Side chains at the interface of a minibinder and an ACT domain-containing protein

The starting design is an 89-residue minibinder that lays three helices against an ACT domain-containing protein from Actinomycetes.

Target sequence: MRTAVVRVNVDPAGSLTAAQLRAGMAALRTRADEAGAGVVDNDLESRPVGRREVELLIAGDDVDEAKAAAIELCAGAFRVRPVVGVVTFISRGTDDDAHGVLSAFGLVGEILREPGDDGYDIVYVTLREADLERVPESRIHTALEASLNCEVHIRTG

Starting binder sequence: SSEFRRELRRIADSALRRIEREQTEEVRIAYVMVGQAIARRLEREAENEEEFVEILRDNSDEIAEEFIEALLIFLAIRERDREEAAAAQ

A model of the two together, with the target as the first chain:
């Protein structure tokens, strides 16, 4: 339902070179993409020992599952034993947030939230057809999905 | 609503300048959230990975504009929510 931000020290012993950190980060991005996880860009290869931490965005509400997934991704990418740090959670956006996004485009619409099959809510946004001719749907859709942190479907009513 | 739209733009413009200078953790997380939203949309539109790449390449300018706009809106909404929470107690 939510997204976990899992911070992971990928080189606690300071054993990796800048080139190895860069290669590990590239491998992490590939592995995370395959797993549906996000990787926060943080210029890892420039970080000194003790500050070589990556941040992963992992879907779910379970702290232990998020930690385990983050460890697996990092261990596979950097070939060393990672250490999990602070875990925080990003809340999903509210219907008021959805109305805020629409207002940024000068729009008004109806919001309907329903549970989906994959553990995320699905939000249906009903807009006037004339508005979609004026503002490209992709702009509205991207902004809504990002702010709400869930699947969004735009329809006309 | 037009005052809300102007206030969001003001906050978003300030956030963009901060992005350009400071690259805070919140901004970096927002980058990932917006990028994932775009990727999910393109994945639903494309029939395969090759088409996904073609859409991204052929529409790169428009996608970049969508990215920046969605990022600014995301940050503005999070800032508004913080301001409203602070005003409530």
């Amino acid at each position: 339902m939510r997204t976990a931000v899992v911070r992971v020290n990928v080189d606690p012993a300071g054993s990796l070179t800048a080139a190895q950190l860069r290669a590990g980060m590239a491998a992490l991005r590939t592995r995370a993409d395959e797993a549906g996880a996000g990787v926060v860009d943080n210029d890892l290869e420039s970080r000194p020992v003790g500050r070589r931490e990556v941040e992963l965005l992992i879907a779910g509400d379970d702290v232990d599952e998020a930690k385990a997934a983050a460890i697996e991704l990092c261990a596979g990418a950097f070939r060393v034993r990672p250490v999990v740090g602070v875990v925080t959670f990003i809340s999903r956006g509210t219907d008021d947030d959805a109305h805020g996004v629409l207002s940024a485009f000068g729009l008004v619409g109806e919001i309907l939230r329903e549970p989906g099959d994959d553990g995320y809510d699905i939000v249906y946004v009903t807009l006037r057809e004339a508005d979609l001719e004026r503002v490209p749907e992709s702009r509205i859709h991207t902004a809504l999905e990002a702010s709400l942190n869930c699947e969004v479907h735009i329809r006309t009513g | 609503s037009s005052e809300f739209r102007r206030e969001l733009r003001r906050i978003a413009d300030s956030a963009l300048r901060r992005i350009e200078r400071e690259q805070t953790e919140e901004v970096r997380i927002a980058y990932v959230m917006v990028g994932q939203a775009i990727a999910r949309r393109l994945e639903r539109e494309a029939e395969n990975e090759e088409e996904f790449v073609e859409i991204l390449r052929d529409n790169s300018d428009e996608i970049a504009e969508e990215f920046i706009e969605a990022l600014l809106i995301f940050l503005a909404i999070r800032e508004r929510d913080r301001e409203e929470a602070a005003a409530a107690q």

Binder helix 1 rests near target Ser103 and Ala104. Helix 2 runs from the target strands bearing Val5 and Leu57 to the target helix bearing Thr142 and Ala146. Helix 3 spans that same helix and another carrying target Asp97, Val101 and Phe105.

All structures and outcomes here are predictions, with no affinity measurements behind them. Each step alters the current lead, initially the starting design, and is compared with it. Residues belong to the binder unless identified as the target's.

Step 1. What happens with tryptophan in place of both Phe4 and Arg5, and proline in place of Arg44? The first two touch target Ser103, while Arg44 bonds to target His141 and Glu145.

Result: The combination is predicted to be severely damaging. No reliable binding arrangement emerges. Proline probably disrupts helix 2 as well as removing a salt bridge, though its effect is not isolated.

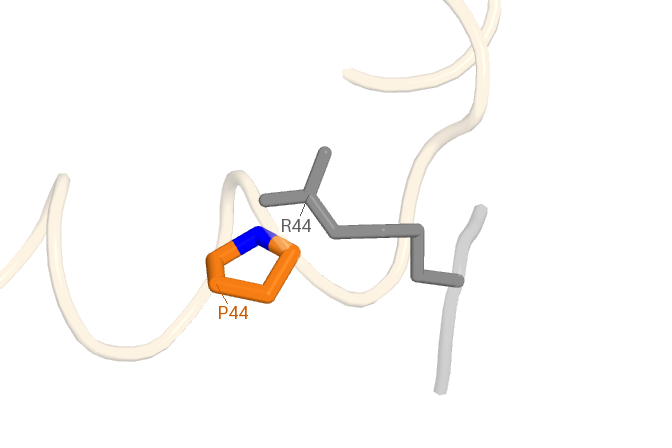
Proline in place of Arg44, with the old binder overlaid on the new pose and no target residue near enough to draw; close-ups show old side chains gray, new ones orange and target residues blue. Dashes in these pictures mark polar contacts in a single prediction; the text follows the consensus of the predictions, so the two can differ.

Step 2. Arg28 touches target Val40 near the like-charged target Arg47, and Gln36 grazes the target loop around Ala37. What follows from alanine in place of Arg28 and asparagine in place of Gln36?

Result: Both are predicted to be tolerated, leaving the lead unchanged. Ala28 still reaches target Val40 and Asn36 has no lasting contact, suggesting that neither original side chain is essential.

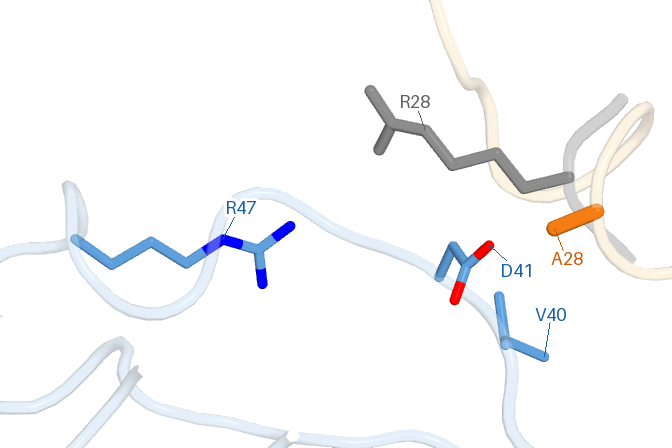
Alanine in place of Arg28, beside target Val40, Asp41 and Arg47.

Step 3. What about lysine in place of Arg28, beside target Val40, and glutamine in place of Glu69, which touches target Phe105 and forms a salt bridge with target Arg139?

Result: Predicted binding hardly moves, so the pair is tolerated but not kept. Both retain their packing, and Gln69 hydrogen-bonds to target Arg139, which may compensate for the lost salt bridge.

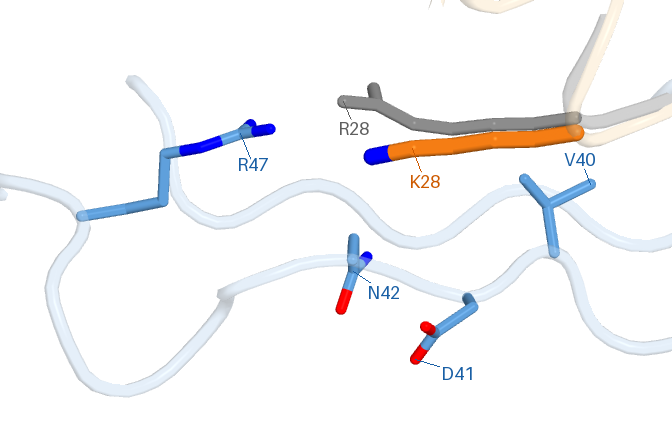
Lysine in place of Arg28, near target Val40 and Arg47.

Step 4. Met33 meets target Leu57, Ile90 and Asn149, while Ile38 and Ala70 meet target Thr142. How does the design fare with arginine in place of Met33, leucine in place of Ile38 and glutamine in place of Ala70?

Result: This set is predicted to be damaging. Arg33 and Gln70 hydrogen-bond to the target backbone, but Leu38 loosens, the binder shifts and Glu25 loses its salt bridge to target Arg7. The longer polar side chains may fit these close-packed sites poorly.

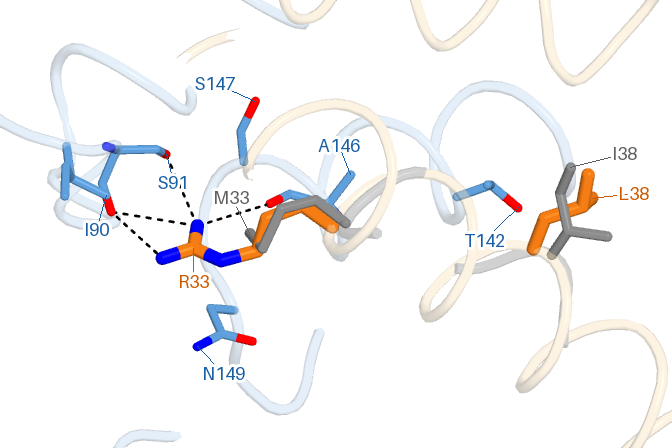
Arginine in place of Met33 and leucine in place of Ile38, near target Ile90, Thr142 and Ala146, with the old binder overlaid on the new pose.

Step 5. What comes of asparagine in place of Ile38, against target Thr142, and tryptophan in place of Ile77, against target Asp97, Gly100 and Val101?

Result: The predicted effect is very damaging, and the binder cannot be placed with confidence. Lost nonpolar packing at 38 and excess bulk at 77 are both plausible causes.

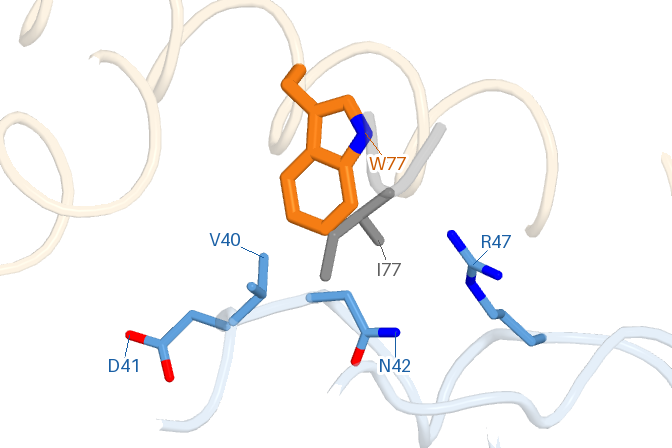
Tryptophan in place of Ile77, with target Val40, Asp41 and Arg47 and the old binder overlaid on the new pose.

Step 6. Phe4 touches target Gly100, Met33 target Ile90, and Ile73 target Val101, Ala104 and Phe105. What happens with leucine in place of Phe4, tyrosine in place of Met33 and phenylalanine in place of Ile73?

Result: Together they are predicted to be highly damaging. No dependable pose remains to explain why, though rings at 33 and 73 may crowd the interface.

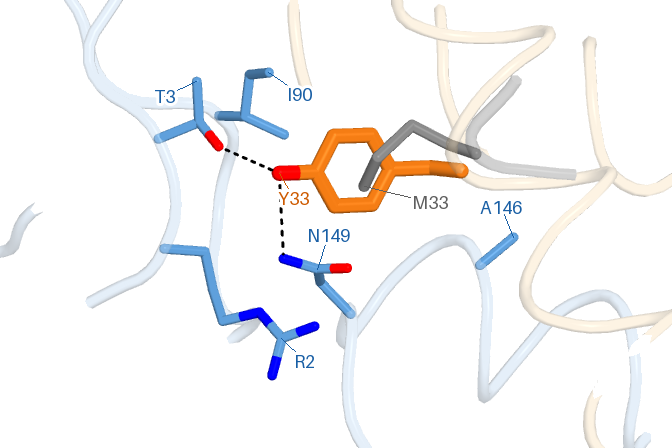
Tyrosine in place of Met33, with target Ile90, Ala146 and Asn149 and the old binder overlaid on the new pose.

Step 7. What of methionine in place of Ile29, glutamine in place of Arg41 and tyrosine in place of Ile77? Ile29 covers target Val5 and Leu57, Arg41 hydrogen-bonds to target Thr142, and Ile77 adjoins target Gly100.

Result: The trio is predicted to be severely damaging, leaving the binder's placement uncertain. A ring at 77 is again a suspect, but the other substitutions could contribute.

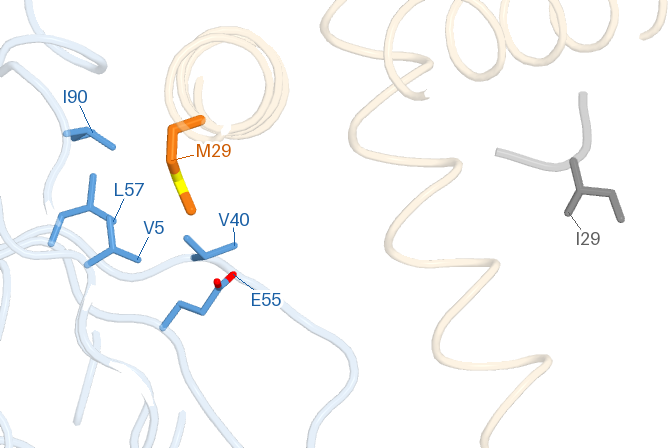
Methionine in place of Ile29, near target Val5, Leu57 and Ile90, with the old binder overlaid on the new pose.

Step 8. Glu25 pairs with target Arg7, Ile29 touches target Leu57, and Ile77 touches target Val101. What follows from isoleucine in place of Glu25, phenylalanine in place of Ile29 and tyrosine in place of Ile77?

Result: A strongly damaging effect is predicted. Phe29 additionally reaches target Ile90, but the salt bridge at 25 disappears and Tyr77 retains only target Asp97. Those losses probably outweigh the added packing.

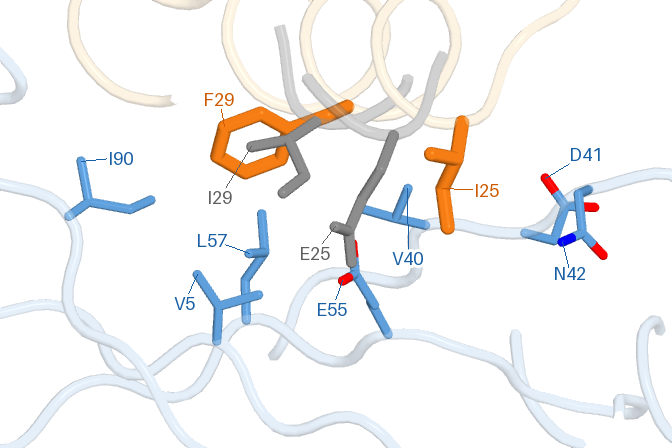
Phenylalanine in place of Ile29 and isoleucine in place of Glu25, near target Val5, Val40, Glu55, Leu57 and Ile90.

Step 9. How does the design respond to phenylalanine in place of Tyr31, which has no lasting target contact, and valine in place of Ala37, which touches target Glu145 and Ala146?

Result: The pair is predicted to be advantageous and gives the new current lead. Val37 keeps both neighbours and adds target Thr142, while Phe31 stays off the interface. Fuller packing by valine is the likelier explanation, although neither substitution is tested alone.

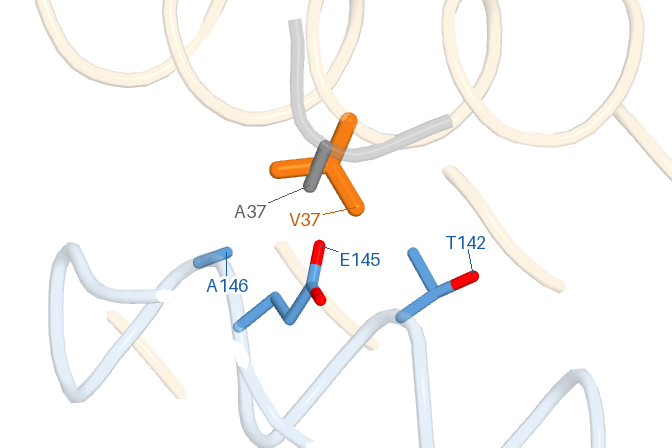
Valine in place of Ala37, against target Thr142, Glu145 and Ala146.

Step 10. Neither Glu62 nor Glu83 consistently meets the target. What happens with aspartate in place of Glu62 and alanine in place of Glu83?

Result: These are predicted to be tolerated, and the lead stands. Both positions remain clear of the target, which probably explains the lack of change.

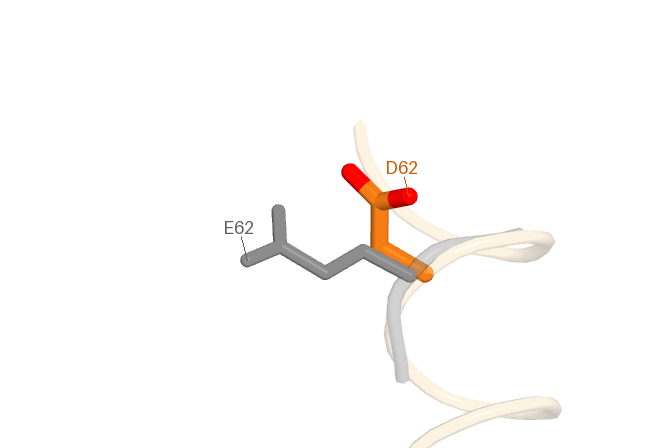
Aspartate in place of Glu62, with no target residue near enough to draw.

Step 11. What about phenylalanine in place of Val34, and glutamine in place of both Ile38 and Arg44? In the current lead, Val34 skims target Thr142 and Ala146, Ile38 rests on target Thr142, and Arg44 brushes target His141.

Result: They are predicted to be very damaging. Phe34 settles on target Thr142 and Ala146 while Val37 loses both, and Gln38 bonds to target Glu145. The ring may displace its neighbours from useful packing.

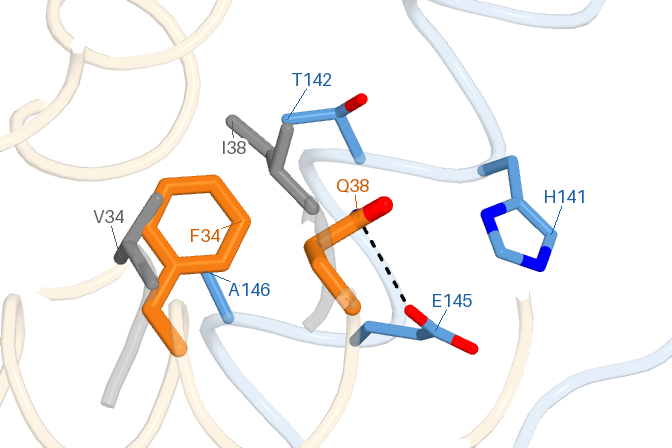
Phenylalanine in place of Val34 and glutamine in place of Ile38, near target Thr142, Glu145 and Ala146.

Step 12. Leu8 now has no regular target partner, whereas Ile77 lies against target Asp97, Gly100 and Val101. What comes of histidine in place of Leu8 and glutamine in place of Ile77?

Result: The change is predicted to be highly damaging. Gln77 hydrogen-bonds to target Ser147 and the backbone of target Asp97 but leaves the other two residues. Polar bonds seem a poor exchange for that packing, though His8, still off the target, could affect the binder's fold.

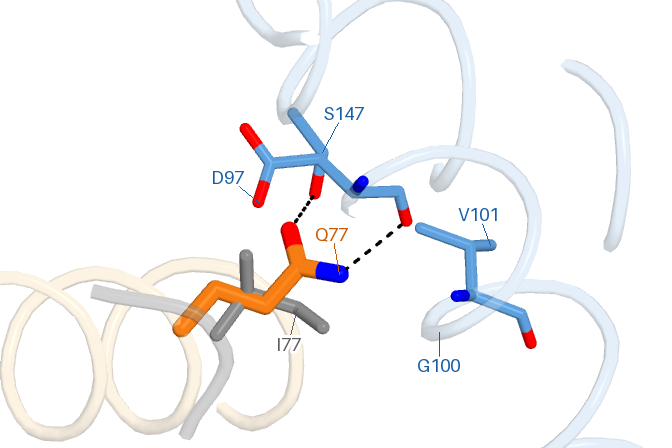
Glutamine in place of Ile77, near target Asp97, Gly100, Val101 and Ser147.

Step 13. What follows from tryptophan in place of Phe4, lysine in place of Leu16 and leucine in place of Arg21? None of the old residues holds a contact with the target in this lead.

Result: The set is predicted to be advantageous, and all three join the current lead. Lys16 forms a salt bridge with target Asp41, and Arg28 gains one with target Glu55. These charge pairs may explain the gain, though indirect help from Trp4 or Leu21, both off the interface, is possible.

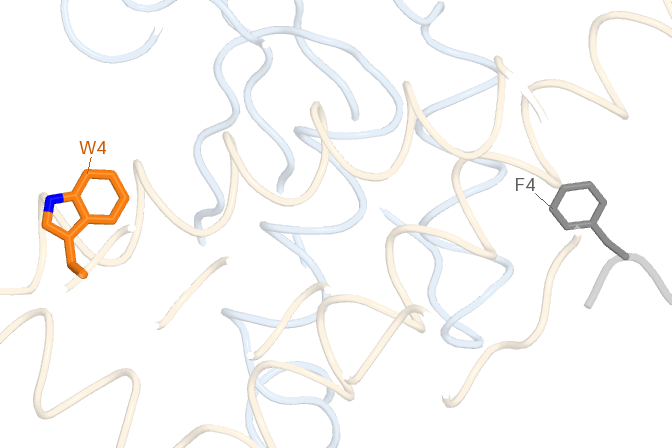
Tryptophan in place of Phe4, with the old binder overlaid on the new pose and no target residue near enough to draw.

Step 14. How does the design fare with histidine in place of Glu25, the partner of target Arg7, and tryptophan in place of Val34, which grazes target Thr142 and Ala146?

Result: The prediction is a severely damaging change. His25 bonds to target Glu55, but the salt bridge goes. Trp34 makes little contact, and Val37 and Ile38 both lose target Thr142, again suggesting that bulk at 34 disturbs nearby packing.

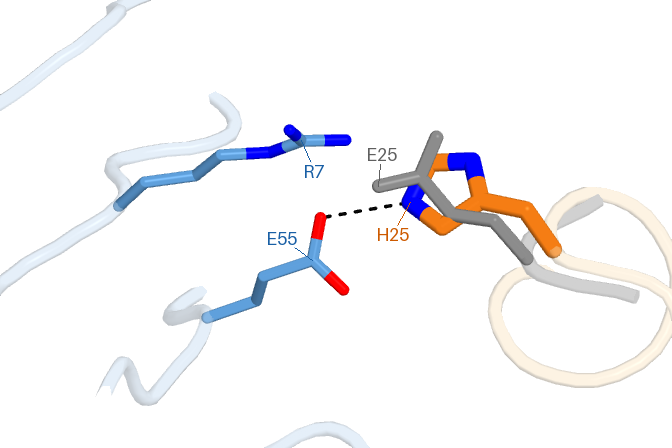
Histidine in place of Glu25, beside target Arg7 and Glu55.

Step 15. Ala39 lacks a regular target contact, and Asp81 sits near the like-charged target Asp97. What happens with glutamine in place of Ala39 and histidine in place of Asp81?

Result: Both are predicted to be tolerated, and neither is carried forward. Gln39 brushes target Asp33 and His81 hydrogen-bonds to target Asp97. Ile77 loses target Gly100 and Val101, perhaps cancelling any benefit.

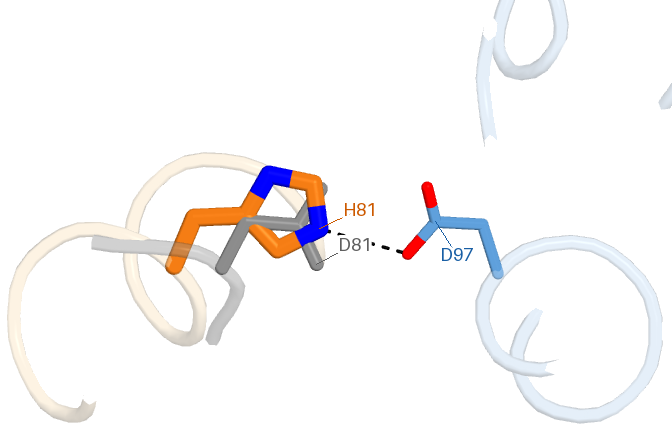
Histidine in place of Asp81, beside target Asp97.

Step 16. What of aspartate in place of both Glu66, which contacts target Ser138 and Arg139, and Ile77, which lies by target Asp97, Gly100 and Val101?

Result: This pair is predicted to be damaging. Asp66 gains a salt bridge to target Arg139 as Glu69 loses its own. Asp77 bonds to target Ser147, but it gives up nonpolar packing and brings negative charge beside target Asp97, a likely cost.

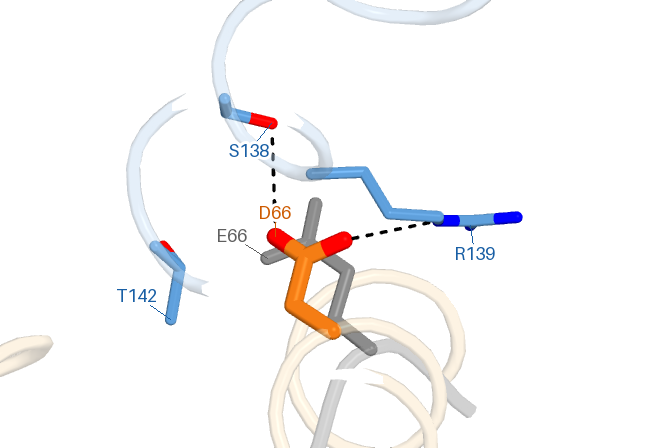
Aspartate in place of Glu66, near target Ser138, Arg139 and Thr142.

Step 17. Glu25 pairs with target Arg7, Arg78 skims target Ile90 and Ser91, and Asp81 neighbours target Asp97. What comes of tyrosine in place of Glu25, glutamine in place of Arg78 and histidine in place of Asp81?

Result: A damaging effect is predicted. Tyr25 touches target Arg7 and Glu55 without a salt bridge, Gln78 has no lasting contact, and His81 bonds to target Asp97. Since His81 appears tolerated in step 15, suspicion falls on the other two, particularly the lost charge at 25.

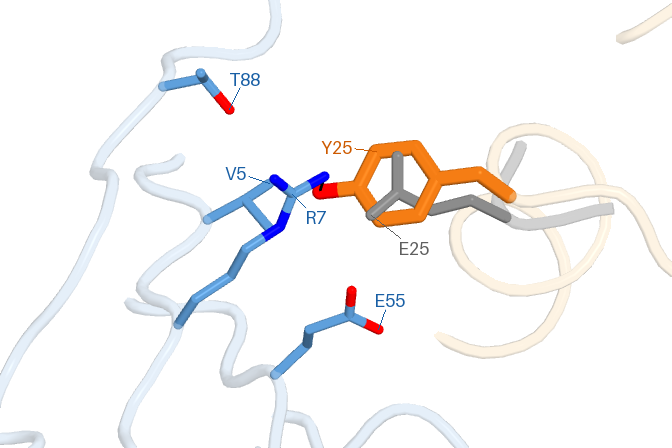
Tyrosine in place of Glu25, near target Val5, Arg7 and Glu55.

Step 18. What happens with leucine in place of Ile19, glutamine in place of Ala39 and histidine in place of Asp81? Of the old residues, only Asp81 has a steady target neighbour, Asp97.

Result: The three are predicted to be tolerated, without displacing the lead. Leu19 stays off the target, while Gln39 and His81 hydrogen-bond to target Asp33 and Asp97, respectively. Losses elsewhere, including the salt bridge from Arg40 to target Glu145, may offset these bonds.

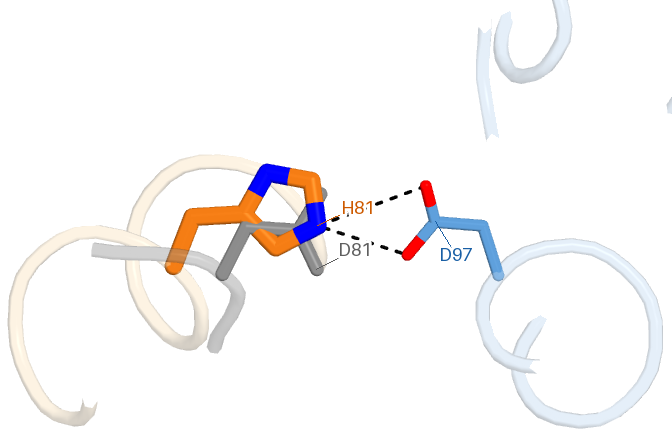
Histidine in place of Asp81, next to target Asp97.

The best design overall is the lead from step 13, predicted to be far better than the start. It carries Phe31 and Val37 from step 9, plus Trp4, Lys16 and Leu21.

Final binder sequence: SSEWRRELRRIADSAKRRIELEQTEEVRIAFVMVGQVIARRLEREAENEEEFVEILRDNSDEIAEEFIEALLIFLAIRERDREEAAAAQ

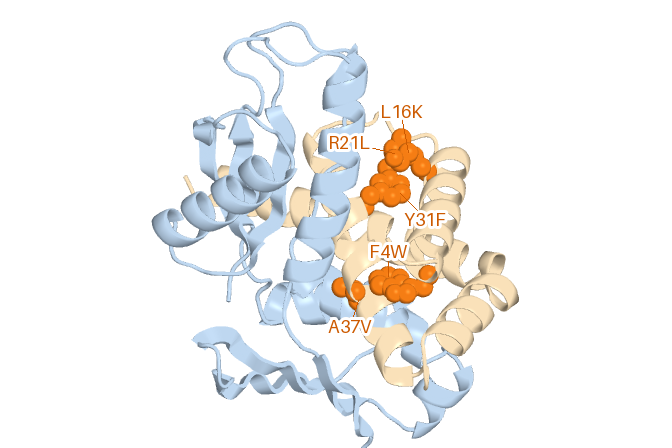
The whole final complex, with the target pale blue, the binder pale orange and side chains that differ from the start as orange spheres.

Against this target, the predictions favor a core of mostly aliphatic side chains on helices 2 and 3. Ile29, Val32 and Met33 cover the target's strands. Val37, Ile38 and Ala70 surround target Thr142, with Phe74 against target Ala146, while Ile73 and Ile77 meet the helix bearing target Val101. Around this core they favor complementary charges: Glu25 with target Arg7, Lys16 with target Asp41 and Arg40 with target Glu145. Positions 28, 69 and 81 appear more permissive.

The predictions disfavor aromatic or polar replacements for Ile77, rings at 34, polar residues at 38, loss of the acid at 25 and proline within helix 2, although each was tried only alongside other substitutions. Overall, they favor modest additions to the packing and charge pairs at its rim over hydrogen bonds gained at the expense of the nonpolar core.